Interviewer: The target is a DinB family protein from Phycisphaerales.

Target sequence: MGGSQRAAGLGDAVRATAPLVLRFFDGFDDSNRTAQPGGLPNHASWVLGHLALTMNRFAERYDGLPLPVRDYLRGNGADGTTEIYDTESVCFGSVPVDDPSKYPTIERGIEVFQAAIDRLAAVVSGLSEAQLAEVQPWGRGAFTAEQLVTRIMFHNGTHAGQIMDLRRALGLGRVIG

Starting minibinder: MRLSVEEAKRGYRFLLRYFEENPGPGVEAVKALIALFDAVSAHEDLRNSPDPEFRELLREARRVLNRYSPD

Computed backbone of the complex, before any changes:
Amino acid sequence: MGGSQRAAGLGDAVRATAPLVLRFFDGFDDSNRTAQPGGLPNHASWVLGHLALTMNRFAERYDGLPLPVRDYLRGNGADGTTEIYDTESVCFGSVPVDDPSKYPTIERGIEVFQAAIDRLAAVVSGLSEAQLAEVQPWGRGAFTAEQLVTRIMFHNGTHAGQIMDLRRALGLGRVIG
Amino acid sequence: MRLSVEEAKRGYRFLLRYFEENPGPGVEAVKALIALFDAVSAHEDLRNSPDPEFRELLREARRVLNRYSPD
């Protein structure tokens, strides 16, 4: 009896955030994907990997699967490549570095992000009412699964706003008109 | 929390073993790990200790923390 209309609705909402985030990555490439002009806190490659990592960390609590080995490696913070993220370079509290050789390209980052969206949506769509209500730790607090899914969607939006700021600082065109 | 490097190392070793043995920990276990990081961070000499085992324990403990505090 996994899943409910509420869980299915939340899964649909997770999927809906993907295009809302990804639209902001138009105009990023190898020349600017690790740029942080004006002291902005994060760069485009970091954001894609960080959002995907966060979604994978929630999803793995339910499906028991590891991070996709094509997308993440367990490094020391400097072991990422243009094809694969080092988890320690994009986790909470990591400091992005302006070195494109340490981060996936925008195309690979988008693939990693979309895979995380798909995984999260599938997991969420299958949650029972009891699972949605079950309290679990996250950061300094404790939240129901439903609250955490909401928080993750908000988190996607927060970082999309950081990309909007990067676009302005880099002179890229507007996405929201 | 006792603030010596050796006491911090014992705390991290204990918590790392606990999380290895208890996948899906309760809220109190995650709070304990966070509290140890807070105590270590409060003291510049401790957080910046060059002890190689301590640096490795911090790295491993941070990986565990980031599984339960990803954002």
């Amino acid at each position: 009896m996994g899943g409910s209309q509420r869980a299915a609705g939340l899964g649909d909402a997770v999927r809906a955030t993907a295009p809302l985030v990804l639209r902001f990555f138009d105009g990023f490439d190898d020349s600017n994907r690790t740029a942080q002009p004006g002291g902005l806190p994060n760069h485009a490659s970091w954001v894609l990997g960080h959002l995907a990592l966060t979604m994978n960390r929630f999803a793995e609590r339910y499906d028991g699967l590891p991070l996709p080995v094509r997308d993440y490696l367990r490094g020391n913070g400097a072991d990422g490549t243009t094809e694969i993220y080092d988890t320690e370079s994009v986790c909470f509290g990591s400091v992005p570095v302006d070195d494109p050789s340490k981060y996936p390209t925008i195309e690979r980052g988008i693939e990693v992000f979309q895979a995380a969206i798909d995984r999260l949506a599938a997991v969420v769509s299958g949650l029972s009412e009891a699972q949605l209500a079950e309290v679990q730790p996250w950061g300094r607090g404790a939240f129901t699964a439903e609250q955490l899914v909401t928080r993750i969607m908000f988190h996607n939006g927060t970082h999309a706003g950081q990309i909007m700021d990067l676009r302005r600082a880099l002179g890229l065109g507007r996405v929201i008109g | 929390m006792r603030l010596s490097v050796e006491e911090a190392k014992r705390g991290y070793r204990f918590l790392l073993r606990y999380f290895e043995e208890n996948p899906g920990p309760g809220v109190e276990a995650v709070k304990a790990l966070i509290a140890l990081f807070d105590a270590v961070s409060a003291h510049e000499d401790l957080r910046n200790s060059p002890d190689p085992e301590f640096r490795e324990l911090l790295r491993e403990a941070r990986r565990v923390l980031n599984r339960y505090s990803p954002d």

Designer: The structures and binding effects here, however plausible, are computed rather than measured.

Interviewer: The first trial combines binder mutations Ser69→Ile, Pro70→Tyr and Asp71→Asn in the C-terminal tail. Ser69 grazes target Phe92 and Gly139, while Pro70 rests against target Thr54, Arg57 and Trp138. Asp71 hydrogen-bonds to target Trp138, touches His155 and forms a salt bridge with Arg151. Is binding unchanged?

Designer: No, predicted binding drops sharply, and no reliable bound structure emerges. The tail may fit too closely to accept bigger residues and lose a charge, but no single mutation can be blamed.

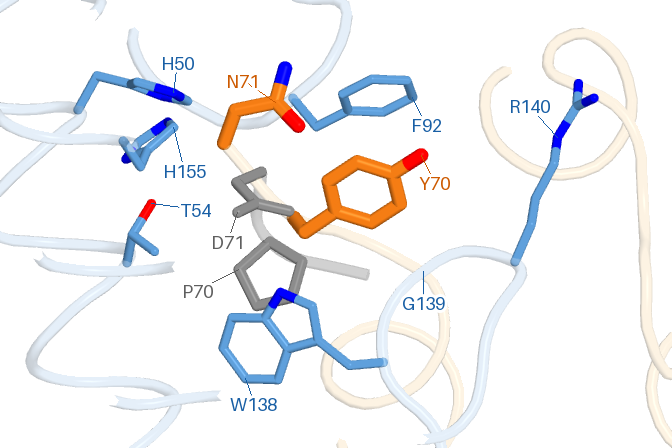
Pro70→Tyr and Asp71→Asn, with old side chains in gray, new ones in orange, and target residues including Thr54, Trp138 and His155 in blue. The close-ups each come from a single predicted structure, whose polar contacts are dashed; the text counts only contacts that most of the models share.

Interviewer: Binder Lys31, in helix 2, has no consistent target contact. With Lys31→Ala, is binding tightened or loosened?

Designer: Loosened, by the look of the prediction. The binder's placement becomes uncertain, which the lysine's contacts don't explain.

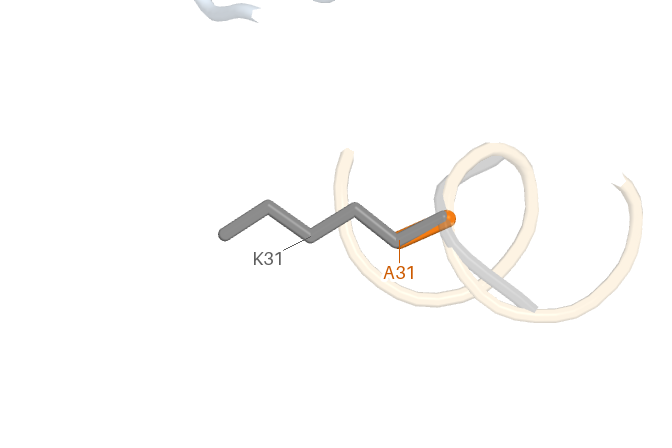
Lys31→Ala, with no target residue near enough to draw.

Interviewer: Next come Asn66→Glu, Arg67→His and Asp71→Lys. In binder helix 4, Asn66 touches target Cys91 and Arg67 lies against the similarly charged target Arg57, while Asp71 pairs with target Arg151. Is this predicted to improve on the running best?

Designer: No, it is a large step backward, with no dependable binding position. Reversing the charge at 71 could outweigh any relief from separating two arginines, though the effects are entangled.

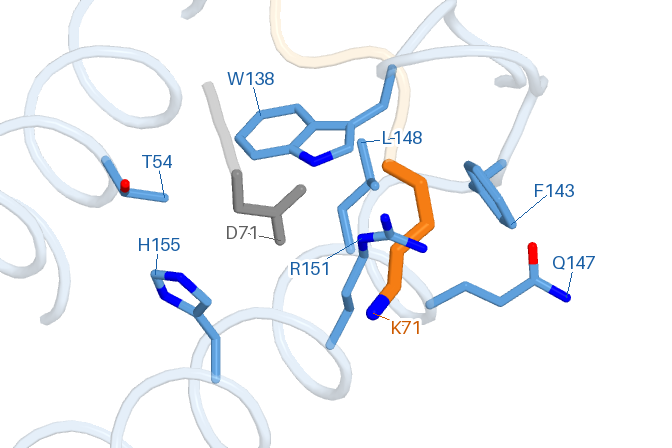
Asp71→Lys with target Trp138, Arg151 and His155.

Interviewer: Binder Tyr68, in helix 4, makes a backbone-to-backbone hydrogen bond with target Gly139. Would you call Tyr68→Leu a stronger or weaker binder?

Designer: Weaker, as modelled, and its contacts are uncertain. Leucine offers the same backbone groups, so I suspect the aromatic ring matters.

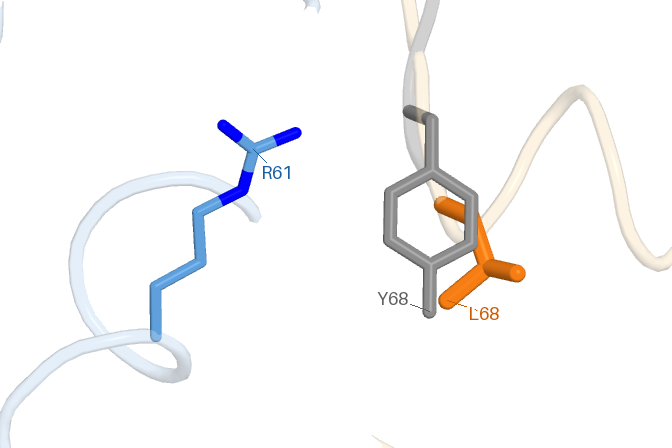
Tyr68→Leu with target Arg61.

Interviewer: Now Asp71→Lys comes alone, replacing the binder's partner for target Trp138, Arg151 and His155. Does it leave binding unchanged?

Designer: No, computed binding falls steeply, with no clear docking position. Lysine probably turns attraction to Arg151 into repulsion. The starting design remains the running best.

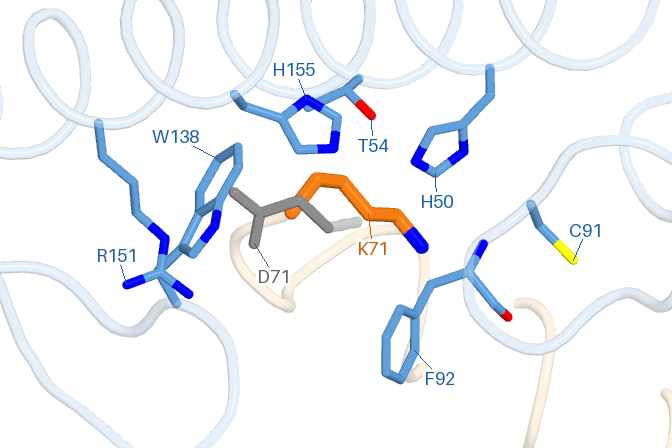
Asp71→Lys with target Thr54, Trp138, Arg151 and His155.

Interviewer: Binder Ile34, in helix 2, leans on target Gly139 and Arg140, while binder Pro70 and Asp71 both meet target Trp138. With Ile34→Met, Pro70→Leu and Asp71→Thr, is binding tightened or loosened?

Designer: Loosened, the prediction suggests, and the complex is too uncertain to read. Losing proline's rigidity and aspartate's charge is a plausible cause, but the methionine may contribute too.

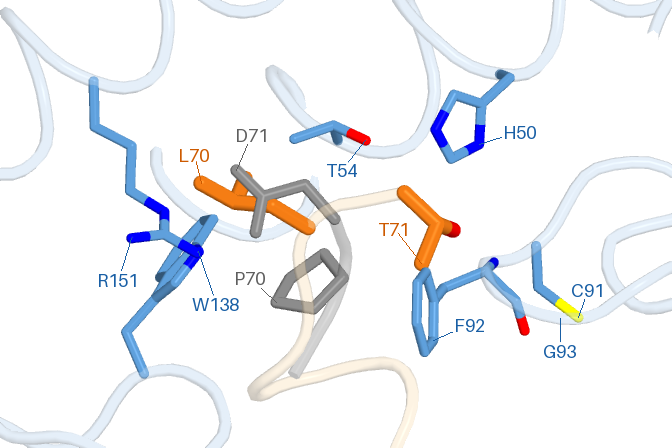
Pro70→Leu and Asp71→Thr with target Thr54, Trp138 and Arg151.

Interviewer: Binder Arg62, in helix 4, has no lasting contact with the target. Is Arg62→Met predicted to improve on the running best?

Designer: Yes, it is an improvement and is carried forward. Met62 settles against target Cys91 and Ser94, where a flexible, uncharged chain probably fits better. Binder Phe37 gains contact with target Phe92 and Gly93, and binder Lys31 with target Arg140, although the salt bridge from binder Glu60 to target Arg74 is among the losses.

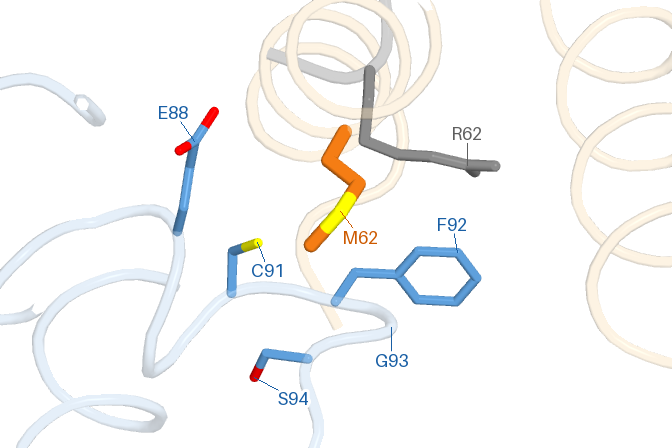
Arg62→Met with target Glu88, Cys91 and Ser94.

Interviewer: Back to binder Tyr68 and its backbone bond with target Gly139. If Tyr68→Trp were made, would the binder be stronger or weaker?

Designer: Stronger in the prediction, so it becomes the running best. Trp68 keeps that bond and reaches target Arg61, perhaps because its broader ring offers the arginine more surface. Binder Pro70 also regains a backbone hydrogen bond to target Thr54 seen in the starting design.

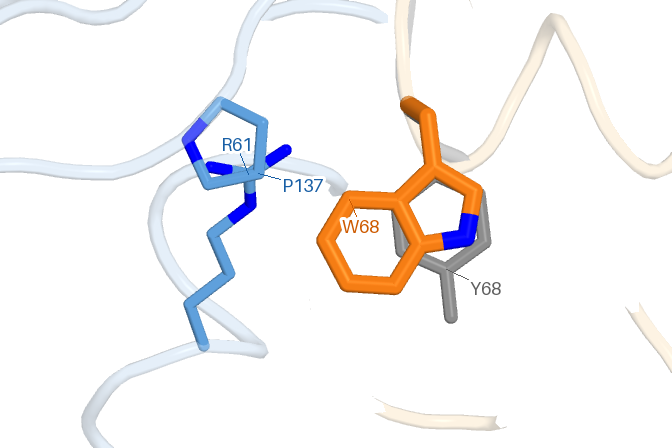
Tyr68→Trp with target Arg61 and Pro137.

Interviewer: Binder Lys31 now lies against target Arg140. Does Lys31→Pro leave binding unchanged?

Designer: No, expected binding goes far down. Proline still touches Arg140, but binder Val27 loses target Gly141, and binder Phe37 and Arg47 both lose target Gly93. Proline lacks the amide hydrogen a helix needs, so it may distort helix 2.

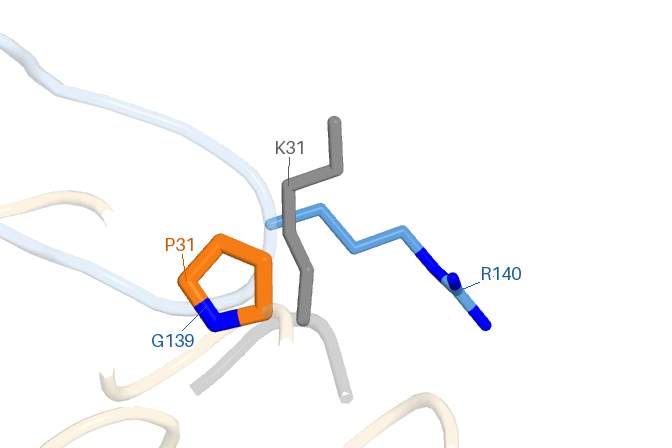
Lys31→Pro with target Gly139 and Arg140.

Interviewer: Binder Val30 touches target Gly139, and binder Ser69 only brushes target Phe92 and Gly139. Binder Asn66 now contacts target Leu53, Arg57 and Cys91, hydrogen-bonding to the arginine. With Val30→Ile, Asn66→Ser and Ser69→Ala, is binding tightened or loosened?

Designer: Tightened, going by the prediction, and all three are kept. Ile30 stays on Gly139, Ser66 retains the hydrogen bond to Arg57 with less bulk, and Ala69 rests on Phe92. Better nonpolar packing may help, but I can't credit any one mutation.

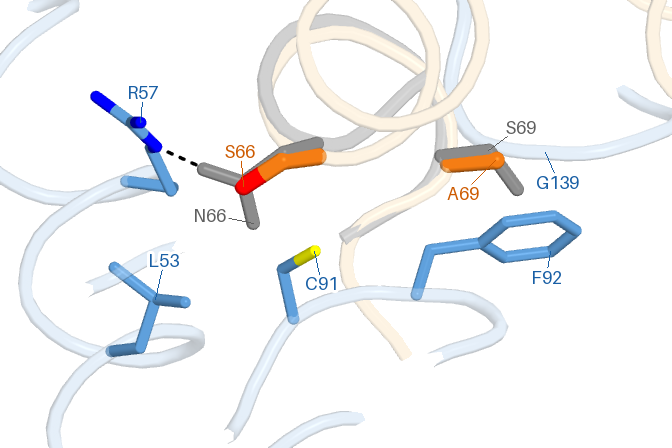
Asn66→Ser and Ser69→Ala with target Arg57, Cys91 and Phe92.

Interviewer: Trp68→Tyr restores the binder's original residue where tryptophan meets target Arg61 and Gly139. Is it predicted to improve on the running best?

Designer: No, it is a long step backward, and the binder can't be placed reliably. The larger ring seems to matter in this sequence too.

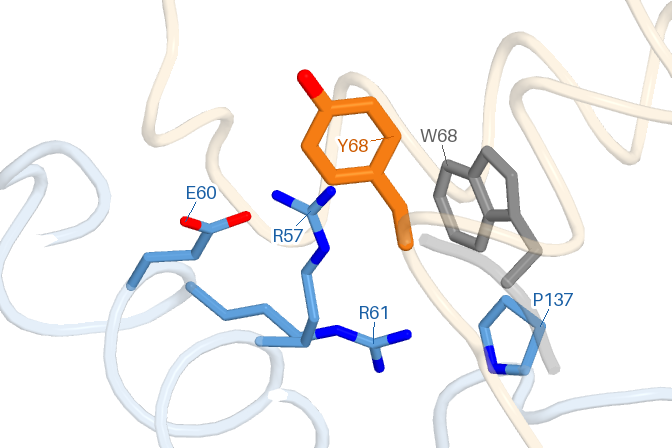
Trp68→Tyr with target Arg57, Glu60, Arg61 and Pro137.

Interviewer: Met62→Arg is another reversal, at the binder's contact with target Cys91 and Ser94. Would you call the result stronger or weaker?

Designer: Weaker, as computed. Arginine keeps Cys91 and forms a salt bridge with target Glu88, but loses Ser94. Binder Arg47 also loses its hydrogen bond to target Gly93, and binder Ala69 leaves target Phe92. Apparently the new charge pair doesn't make up for a poorer fit along this loop.

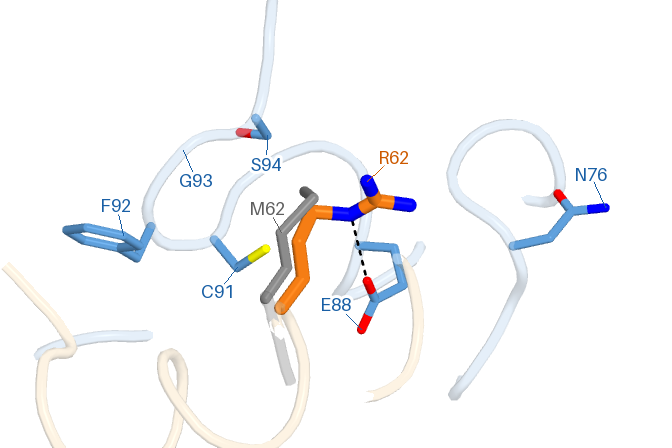
Met62→Arg with target Glu88, Cys91 and Ser94.

Interviewer: Binder Trp68 still sits against target Arg61 and bonds to Gly139. Does Trp68→Lys leave binding unchanged?

Designer: No, modelled binding drops greatly, leaving no trustworthy structure. Lysine removes the ring and probably brings positive charge near Arg61.

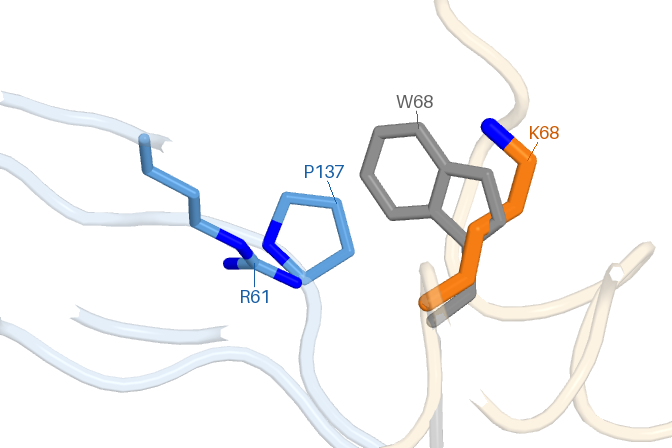
Trp68→Lys with target Arg61 and Pro137.

Interviewer: Binder Ile34 now nestles against target Phe92, Gly139 and Arg140. Does Ile34→Ala tighten or loosen binding?

Designer: It looks looser in the prediction. Alanine only skims Arg140, and binder Ala69 shifts from target Phe92 to Gly139. Isoleucine's bulk likely fills space between those two target loops.

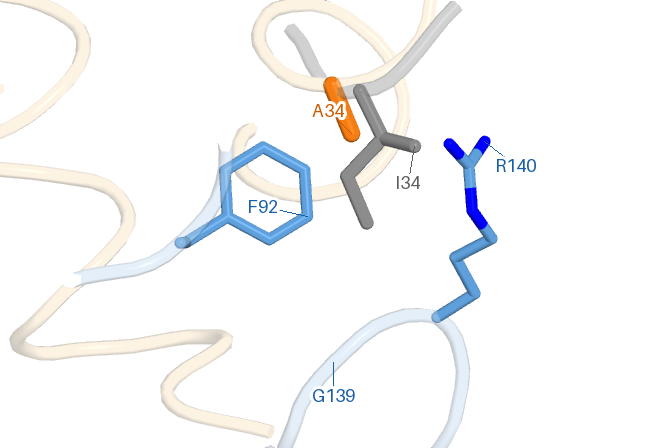
Ile34→Ala with target Phe92, Gly139 and Arg140.

Interviewer: Binder Asp38, in helix 2, forms a salt bridge with target Arg140. Is Asp38→Glu predicted to improve on the running best?

Designer: Yes, it is an improvement, and it is kept. The salt bridge persists, and the extra methylene may allow a more comfortable geometry. Binder Met62 gains contact with target Glu88, while binder Ala69 loses target Phe92, so that contact appears dispensable.

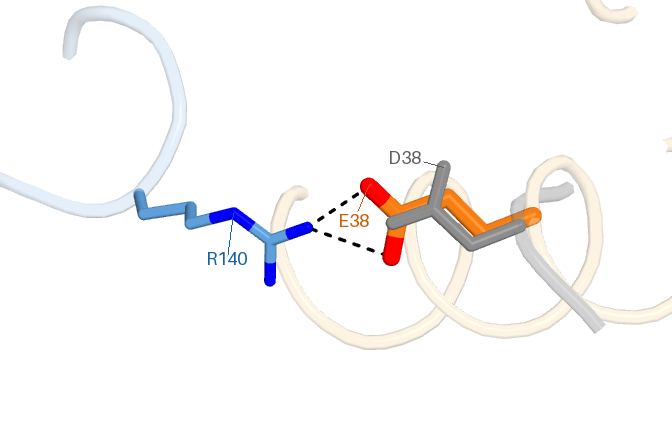
Asp38→Glu with target Arg140.

Interviewer: Which design is best overall?

Designer: The one carrying Val30→Ile, Asp38→Glu, Arg62→Met, Asn66→Ser, Tyr68→Trp and Ser69→Ala. It is predicted to bind far better than the start, with a confidently modelled interface.

Final sequence: MRLSVEEAKRGYRFLLRYFEENPGPGVEAIKALIALFEAVSAHEDLRNSPDPEFRELLREAMRVLSRWAPD

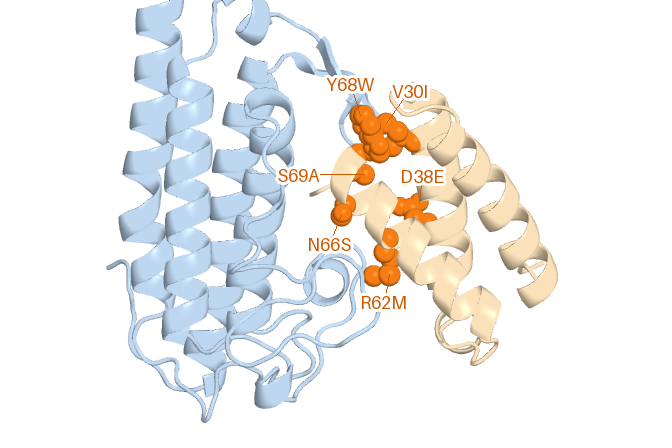
The final complex, with the target in pale blue, the binder in pale orange and the changed side chains as orange spheres.

Interviewer: What does this target want from a binder?

Designer: The predictions favor holding the target's Pro137 to Ala142 stretch with binder helix 2. Val27, Ile30 and Lys31 line it, a bulky nonpolar residue suits position 34, and glutamate beats aspartate at 38, opposite target Arg140.

In binder helix 4, they favor methionine at 62, against target Cys91 and Ser94, and tryptophan at 68, which in the final model rests on target Pro137 and keeps its backbone bond to Gly139. Binder Arg63 pairs with target Glu88 and binder Ser66 bonds to target Arg57, though neither is tested alone. In the tail, they favor keeping Asp71 beside target Arg151, and probably Pro70, which changes only alongside other residues.

They disfavor lysine at binder positions 68 and 71, near target arginines, as well as a smaller residue at 68, arginine at 62, alanine at 31 or 34, and proline at 31 within the helix.